The target is a HypC/HybG/HupF family hydrogenase formation chaperone from the Terrabacteria group.

Target sequence: MCLGLPGRVVDVTPGTDLARVDVAGIVRDIDLGLLDGPFVPGDYVLIHSGFALERMTTEEARDALDVFAGGSVVGRDETSEGTTP

Starting antibody Fv, with the heavy chain (HC) and light chain (LC) each numbered sequentially: VH: QVQLVQSGAEVKKPGASVKVSCKASGYTFTSQSFHWVRQAPGQGLEWMGYIHFIIGAQKYHQNFKDRVTMTRDTSISTAYMELSRLRSDDTAVYYCARLKGESSPDRTFAYWGQGTTVTVSS VL: DIVMSQSPSSLSASVGDRVTITCKSSQSIYISGRGKNYLAWYQQKPGKSPKLLIYWASTLESGVPDRFSGSGSGTDFTLTISSLQPEDFATYYCQQPFSGYTFGQGTKLEIK

Every structure and effect on binding here comes from computation, not from an experiment.

Round 1 makes the substitution HC His52Ile in CDR-H2. The starting design has no reliable pose, so the histidine has no contacts to report. Predicted binding increases, and this becomes the baseline. The isoleucine rests against target Leu34 and Phe51, a greasy patch that probably suits it better than a polar ring.

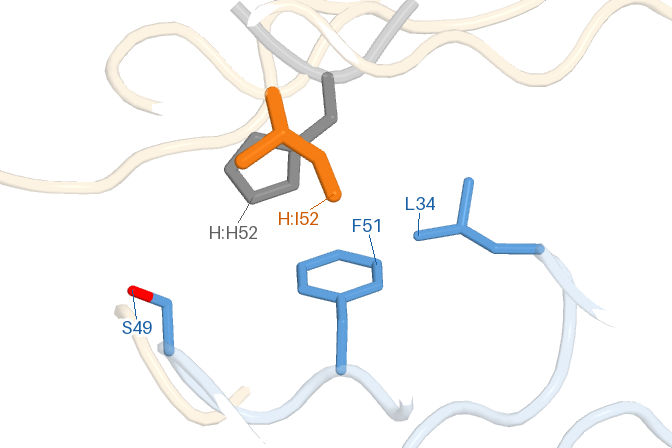
HC His52Ile near target Leu34, Ser49 and Phe51, with the old side chain gray, the new one orange and target residues blue. Each close-up shows one of several predicted models, with close polar atoms joined by dashes; the text goes by what most predictions agree on, which may be fewer bonds.

Round 2 pairs HC Ser103Asp in CDR-H3 with LC Phe98Tyr in CDR-L3. The serine has no consistent partner, while the phenylalanine lies against target Thr16 and Leu18 and shares a backbone hydrogen bond with Asp17. Modeled binding rises sharply, and both substitutions are carried forward.

HC Asp103 forms a salt bridge with target Arg28, and LC Tyr98 keeps the old contacts. Elsewhere, LC Tyr30 and Tyr38 gain packing, and HC Arg107 gives up a salt bridge to target Asp31. The new charge pair is a tempting explanation, but neither substitution is tested alone.

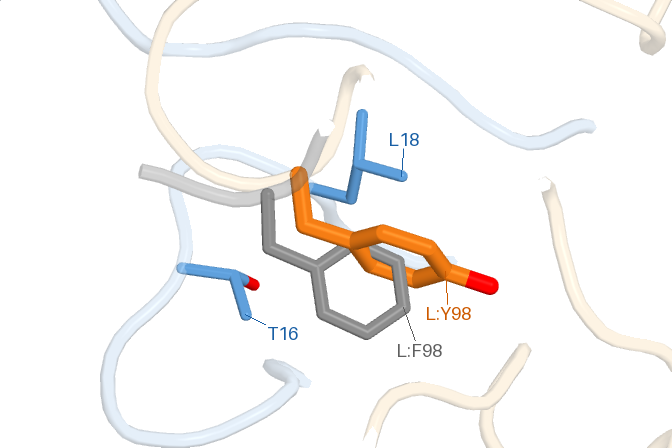
LC Phe98Tyr beside target Thr16 and Leu18.

Round 3 tries LC Tyr30Ile in CDR-L1 and LC Tyr101Thr in CDR-L3. The first tyrosine leans on target Thr13, and the second hydrogen-bonds to target Asp31. Given these substitutions, the antibody is expected to bind far worse, so the baseline stays. Neither replacement holds a contact, probably for lack of reach, and HC Arg107 loses its hydrogen bond to the backbone of target Asp29.

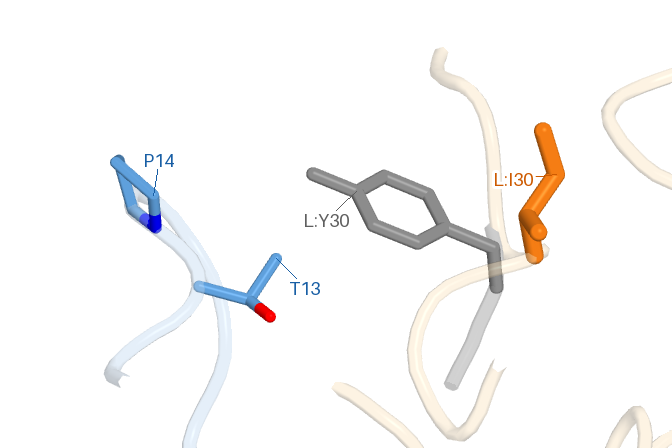
LC Tyr30Ile beside target Thr13 and Pro14.

Round 4 combines HC Ser33Gly in CDR-H1, HC Arg107Asn in CDR-H3 and LC Arg34Lys in CDR-L1. HC Ser33 touches target Phe51, and LC Arg34 forms a salt bridge with target Asp29. HC Arg107 lies against target Leu18 and hydrogen-bonds to the backbones of Asp29 and Gly50.

Predicted recognition is far poorer than in the baseline, and no trustworthy pose emerges. Asparagine is probably too short to span the arginine's partners, though the other two substitutions may share the blame.

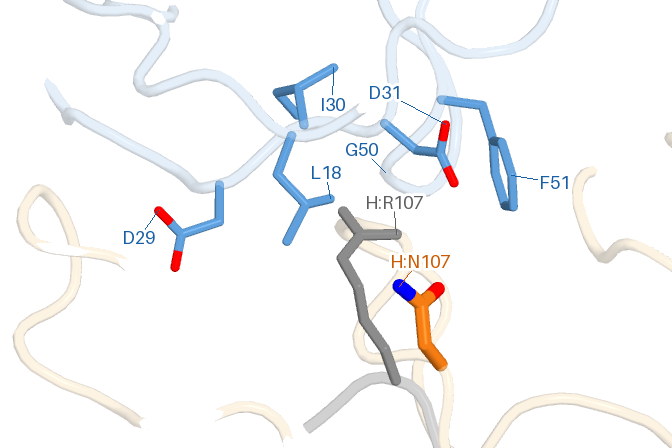
HC Arg107Asn laid onto the earlier pose, with target residues including Leu18, Asp29 and Gly50.

Round 5 is LC Gly33Tyr, at a CDR-L1 position with no lasting target contact. The modeled complex suggests much looser binding, and the glycine stays. The tyrosine reaches target Arg20, but HC Ser33 leaves target Phe51, LC Tyr30 leaves Thr13, and HC Arg107 trades its Asp29 backbone bond for a salt bridge with Asp31. The loop may need glycine's small size or flexibility.

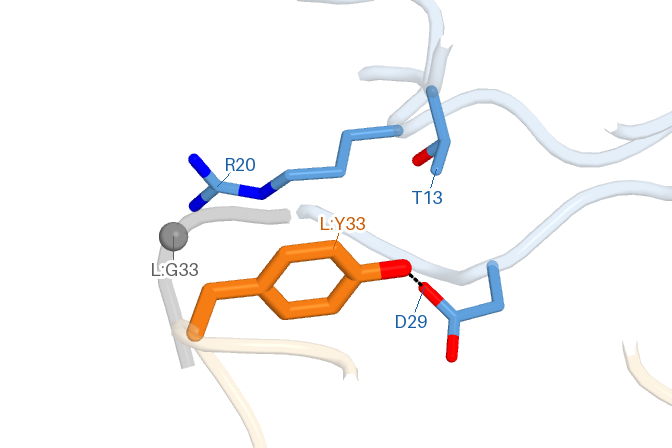
LC Gly33Tyr with target Thr13, Arg20 and Asp29.

Round 6 tests LC Tyr38Arg in CDR-L1. This tyrosine sits against target Leu18 and Asp29 and hydrogen-bonds to the latter. The variant is predicted to lose a great deal of affinity and is dropped. It has no dependable pose to inspect. An arginine near an aspartate looks attractive on paper, but it presumably cannot reproduce the ring's packing and the placement of its hydroxyl.

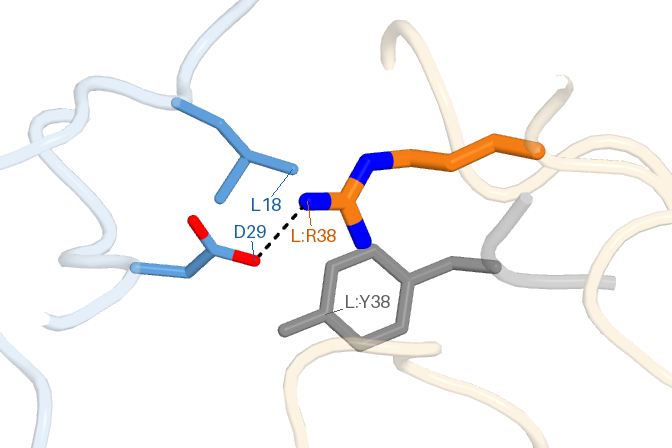
LC Tyr38Arg with target Leu18 and Asp29.

Round 7 makes HC Asp103Pro and LC Tyr38Phe, replacing the partner of target Arg28 and that same tyrosine on Leu18 and Asp29. Computed binding decreases steeply, and neither is kept. In a shifted pose, the proline only grazes target Asp29, while the phenylalanine retains Leu18 alone. Losing the carboxylate or the hydroxyl could explain this, as could proline's constraint on the loop.

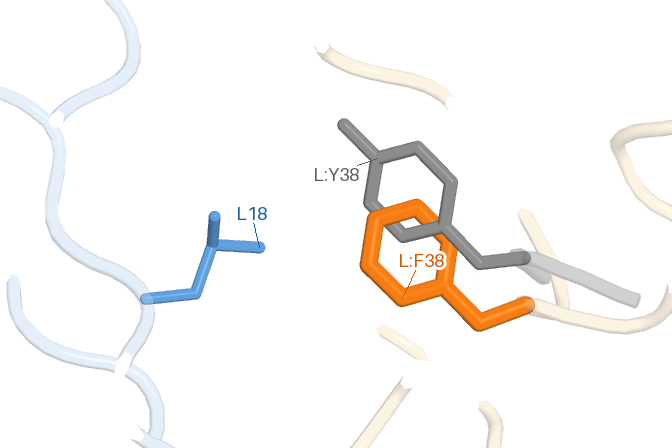
LC Tyr38Phe by target Leu18, with the old binder laid onto the new pose.

Round 8 brings HC Tyr50Trp and HC Gln58Phe in CDR-H2 together with LC Tyr98Lys. HC Tyr50 covers target Leu34 and Phe51, HC Gln58 just brushes Leu34, and LC Tyr98 engages the target from Thr16 to Leu18. Binding drops far below the baseline in the model, which cannot place the antibody reliably. Crowding around target Leu34 and loss of the LC aromatic ring are both plausible causes.

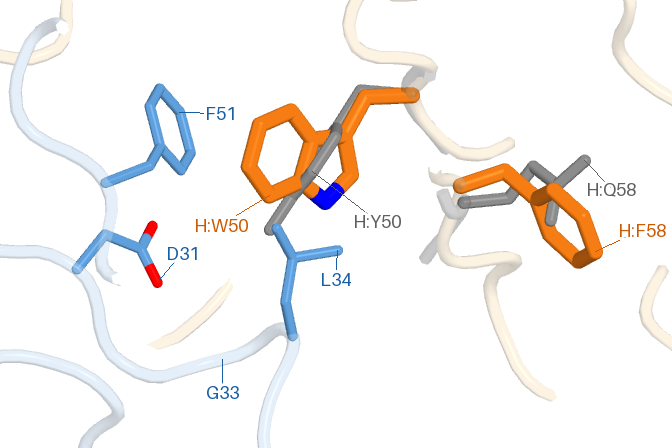
HC Tyr50Trp and Gln58Phe laid onto the earlier pose, with target Asp31, Gly33, Leu34 and Phe51.

Round 9 tries HC Ser33Arg with LC Ser99Pro and LC Gly100Ser in CDR-L3. The HC serine contacts target Phe51. Both LC residues skim target Asp17, and LC Ser99 also skims Gly15. With these substitutions the antibody is expected to bind worse, and the baseline stands.

The new arginine keeps target Phe51 and adds a salt bridge to Asp31. However, the pose moves, HC Tyr50 comes off Phe51, and HC Arg107 loses Leu18 and the Asp29 backbone. The gains apparently do not pay for the rearrangement.

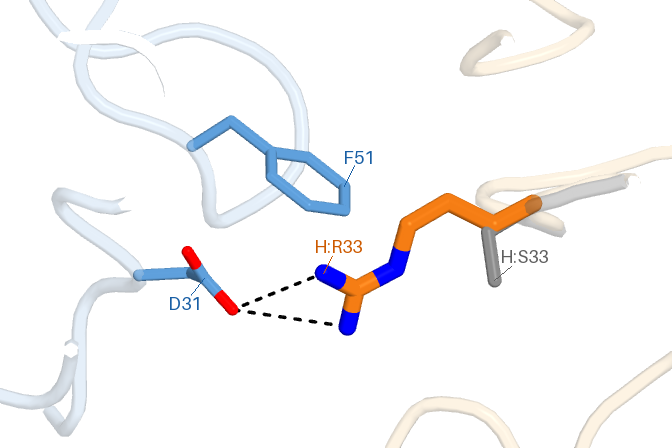
HC Ser33Arg by target Asp31 and Phe51, with the old binder laid onto the new pose.

Round 10 is LC Tyr101Leu alone, replacing the tyrosine that hydrogen-bonds to target Asp31. Modeled recognition is much poorer than in the baseline, with no convincing pose. Leucine offers hydrophobic bulk but no hydroxyl, which suggests that this position depends on tyrosine's polar tip, its shape or both.

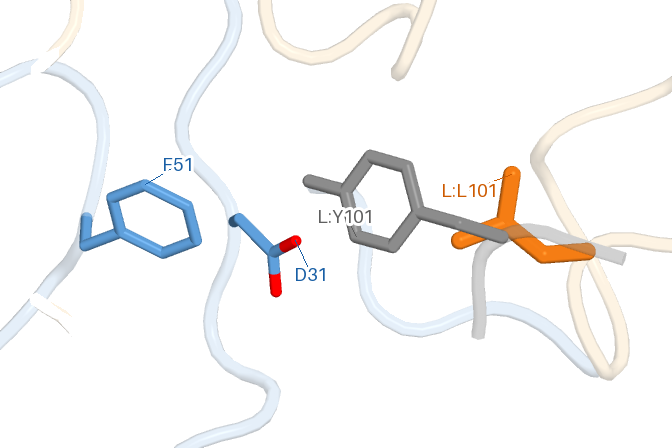
LC Tyr101Leu with target Asp31 and Phe51.

Round 11 makes HC Ser31His in CDR-H1, where the serine lightly touches target His48 and Ser49. The modeled complex suggests essentially unchanged binding, so the baseline stays. The histidine settles against target His48 and hydrogen-bonds to it through its own backbone, while LC Tyr30 loses target Thr13. The gain and loss may cancel.

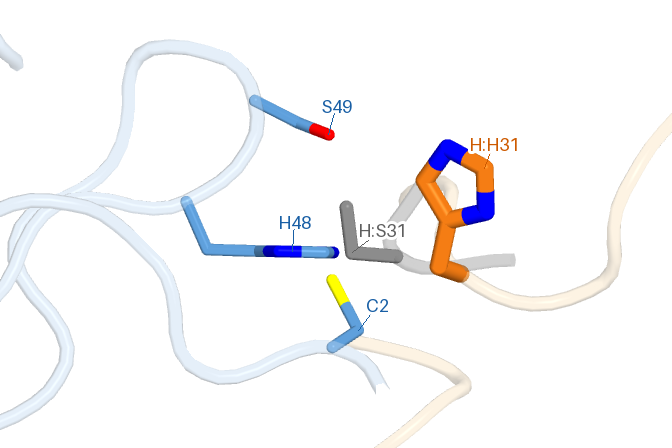
HC Ser31His with target Cys2, His48 and Ser49.

Round 12 combines HC Ser31Asp, LC Ile31Val in CDR-L1 and LC Ser99Lys. The two serines make only the glancing contacts already described, and the isoleucine presses on target Asp29. The variant is predicted to lose much of the baseline's affinity.

The aspartate packs against and hydrogen-bonds to target His48, the valine meets Thr13, and the lysine skims Gly15 through Asp17. The pose changes, costing LC Tyr38 and HC Arg107 their hydrogen bonds to target Asp29. That disruption is a likely cause, but it cannot be pinned on one substitution.

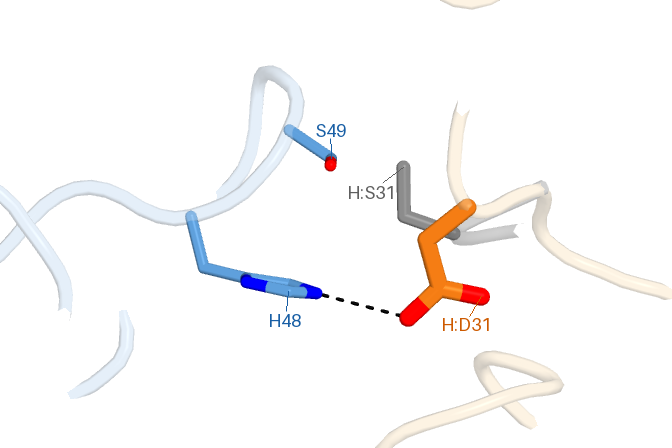
HC Ser31Asp by target His48 and Ser49, with the old binder laid onto the new pose.

Round 13 takes HC Ser31Asp again, now with HC Ile55Val in CDR-H2 and HC Pro105Arg in CDR-H3. Beforehand, the serine grazes target His48 and Ser49, the isoleucine touches Leu53, and the proline has no regular partner. Predicted binding increases, and all three join the baseline.

HC Asp31 again hydrogen-bonds to target His48, and HC Val55 contacts both His48 and Leu53. A better grip on that histidine may be the benefit, although nothing isolates it. HC Arg105 lands near the like charge of target Arg28, which does not explain a gain. The result also points suspicion in round 12 toward the LC substitutions.

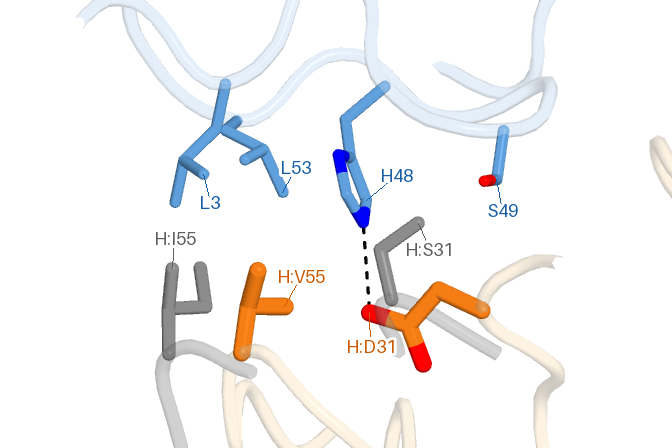
HC Ser31Asp and Ile55Val with target Leu3, His48, Ser49 and Leu53.

Round 14 tries HC Gln32Tyr in CDR-H1, LC Gly33Tyr and LC Tyr101Trp. Of the old residues, only LC Tyr101 has a stable contact, its hydrogen bond to target Asp31. Modeled binding falls a long way, and none is kept.

HC Tyr32 brushes target Ser49, LC Tyr33 engages Arg20 and Asp29, and the tryptophan lies on Phe51 without the Asp31 bond. The antibody shifts, pulling HC Asp31 and Val55 off target His48. The added bulk probably does not fit the baseline pose.

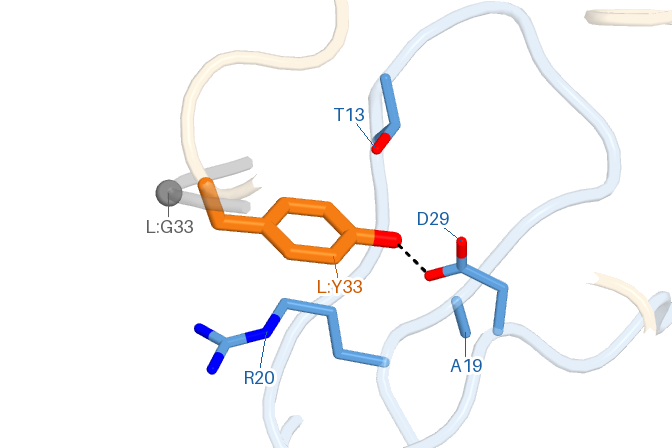
LC Gly33Tyr with target Thr13, Ala19, Arg20 and Asp29.

Round 15 puts LC Gly33Tyr alone on the current baseline, where the glycine still has no firm contact. The antibody is expected to bind far worse, so the glycine remains. The tyrosine again engages target Arg20 and Asp29, but the pose moves, LC Ile31 loses Leu18 and Asp29, and HC Arg107 switches from the Asp29 backbone to Asp31. As in round 5, the ring seems to displace more useful contacts than it adds.

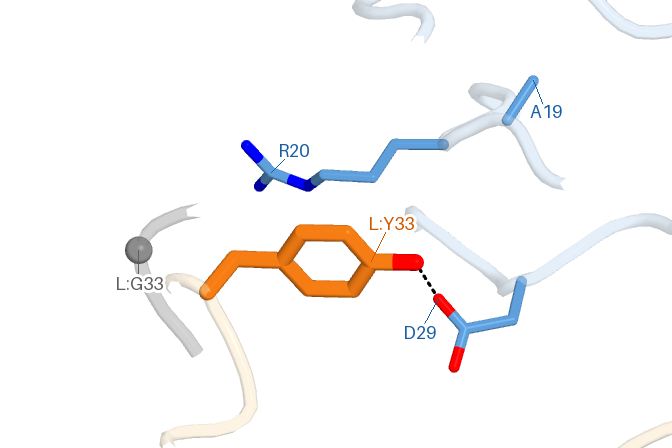
LC Gly33Tyr by target Ala19, Arg20 and Asp29, with the old binder laid onto the new pose.

Round 16 pairs HC Thr28Asn in CDR-H1 with LC Arg34Ser. The threonine has no persistent contact, and the arginine now lies against target Arg20 despite their shared charge. Predicted recognition is about equal to that of the baseline, which is retained.

The asparagine also finds no partner, while the serine hydrogen-bonds to target Asp29. The HC gains some packing, but HC Val55 loses target His48 and LC Ser32 loses its bond to Asp11, perhaps offsetting any relief from repulsion.

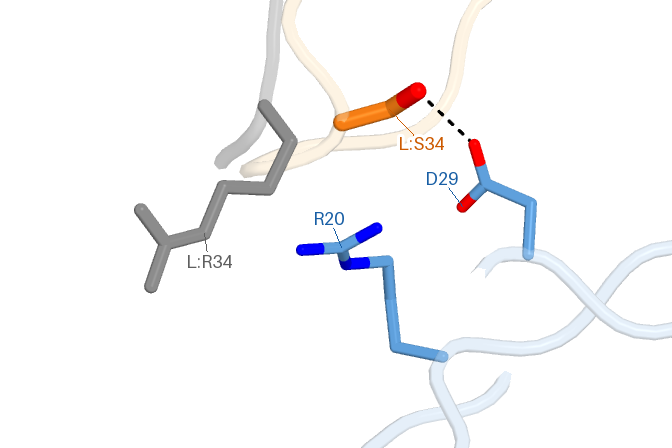
LC Arg34Ser with target Arg20 and Asp29.

The best design overall comes from round 13 and is predicted to bind far better than the start. It carries HC Ser31Asp, His52Ile, Ile55Val, Ser103Asp and Pro105Arg, plus LC Phe98Tyr.

Final sequence: VH: QVQLVQSGAEVKKPGASVKVSCKASGYTFTDQSFHWVRQAPGQGLEWMGYIIFIVGAQKYHQNFKDRVTMTRDTSISTAYMELSRLRSDDTAVYYCARLKGEDSRDRTFAYWGQGTTVTVSS VL: DIVMSQSPSSLSASVGDRVTITCKSSQSIYISGRGKNYLAWYQQKPGKSPKLLIYWASTLESGVPDRFSGSGSGTDFTLTISSLQPEDFATYYCQQPYSGYTFGQGTKLEIK

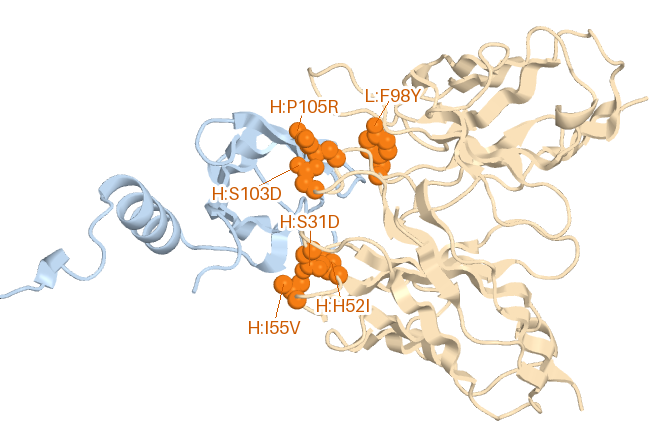
The whole final complex, with the target pale blue, the binder pale orange and side chains that differ from the start as orange spheres.

For this target, the predictions favor hydrophobic cover over Leu34 and Phe51, supplied by HC Tyr50, Ile52 and Ala57. HC His52Ile is the only substitution that improves the design on its own. Nearby, they favor a hydrogen-bonding aspartate at HC 31 and a compact valine at HC 55 against target His48, though these succeed only together with HC Arg105. Likewise, HC Asp103 and LC Tyr98 are supported only as a pair, and the salt bridge to target Arg28 is not among the final contacts.

Across the rest of the site, the predictions favor keeping four LC tyrosines: Tyr30 on target Thr13, Tyr38 on Leu18 and Asp29, Tyr98 on Thr16 and Leu18, and Tyr101 bonded to Asp31. They also favor HC Arg107 reaching the target backbone at Asp29 and Gly50. Its switch to a salt bridge with target Asp31 repeatedly accompanies poorer designs.

HC 28 and LC 34 appear to tolerate some change. The predictions argue against replacing those tyrosines, putting a large ring in place of LC Gly33, or adding a contact at the expense of the existing network around target Leu18 and Asp29.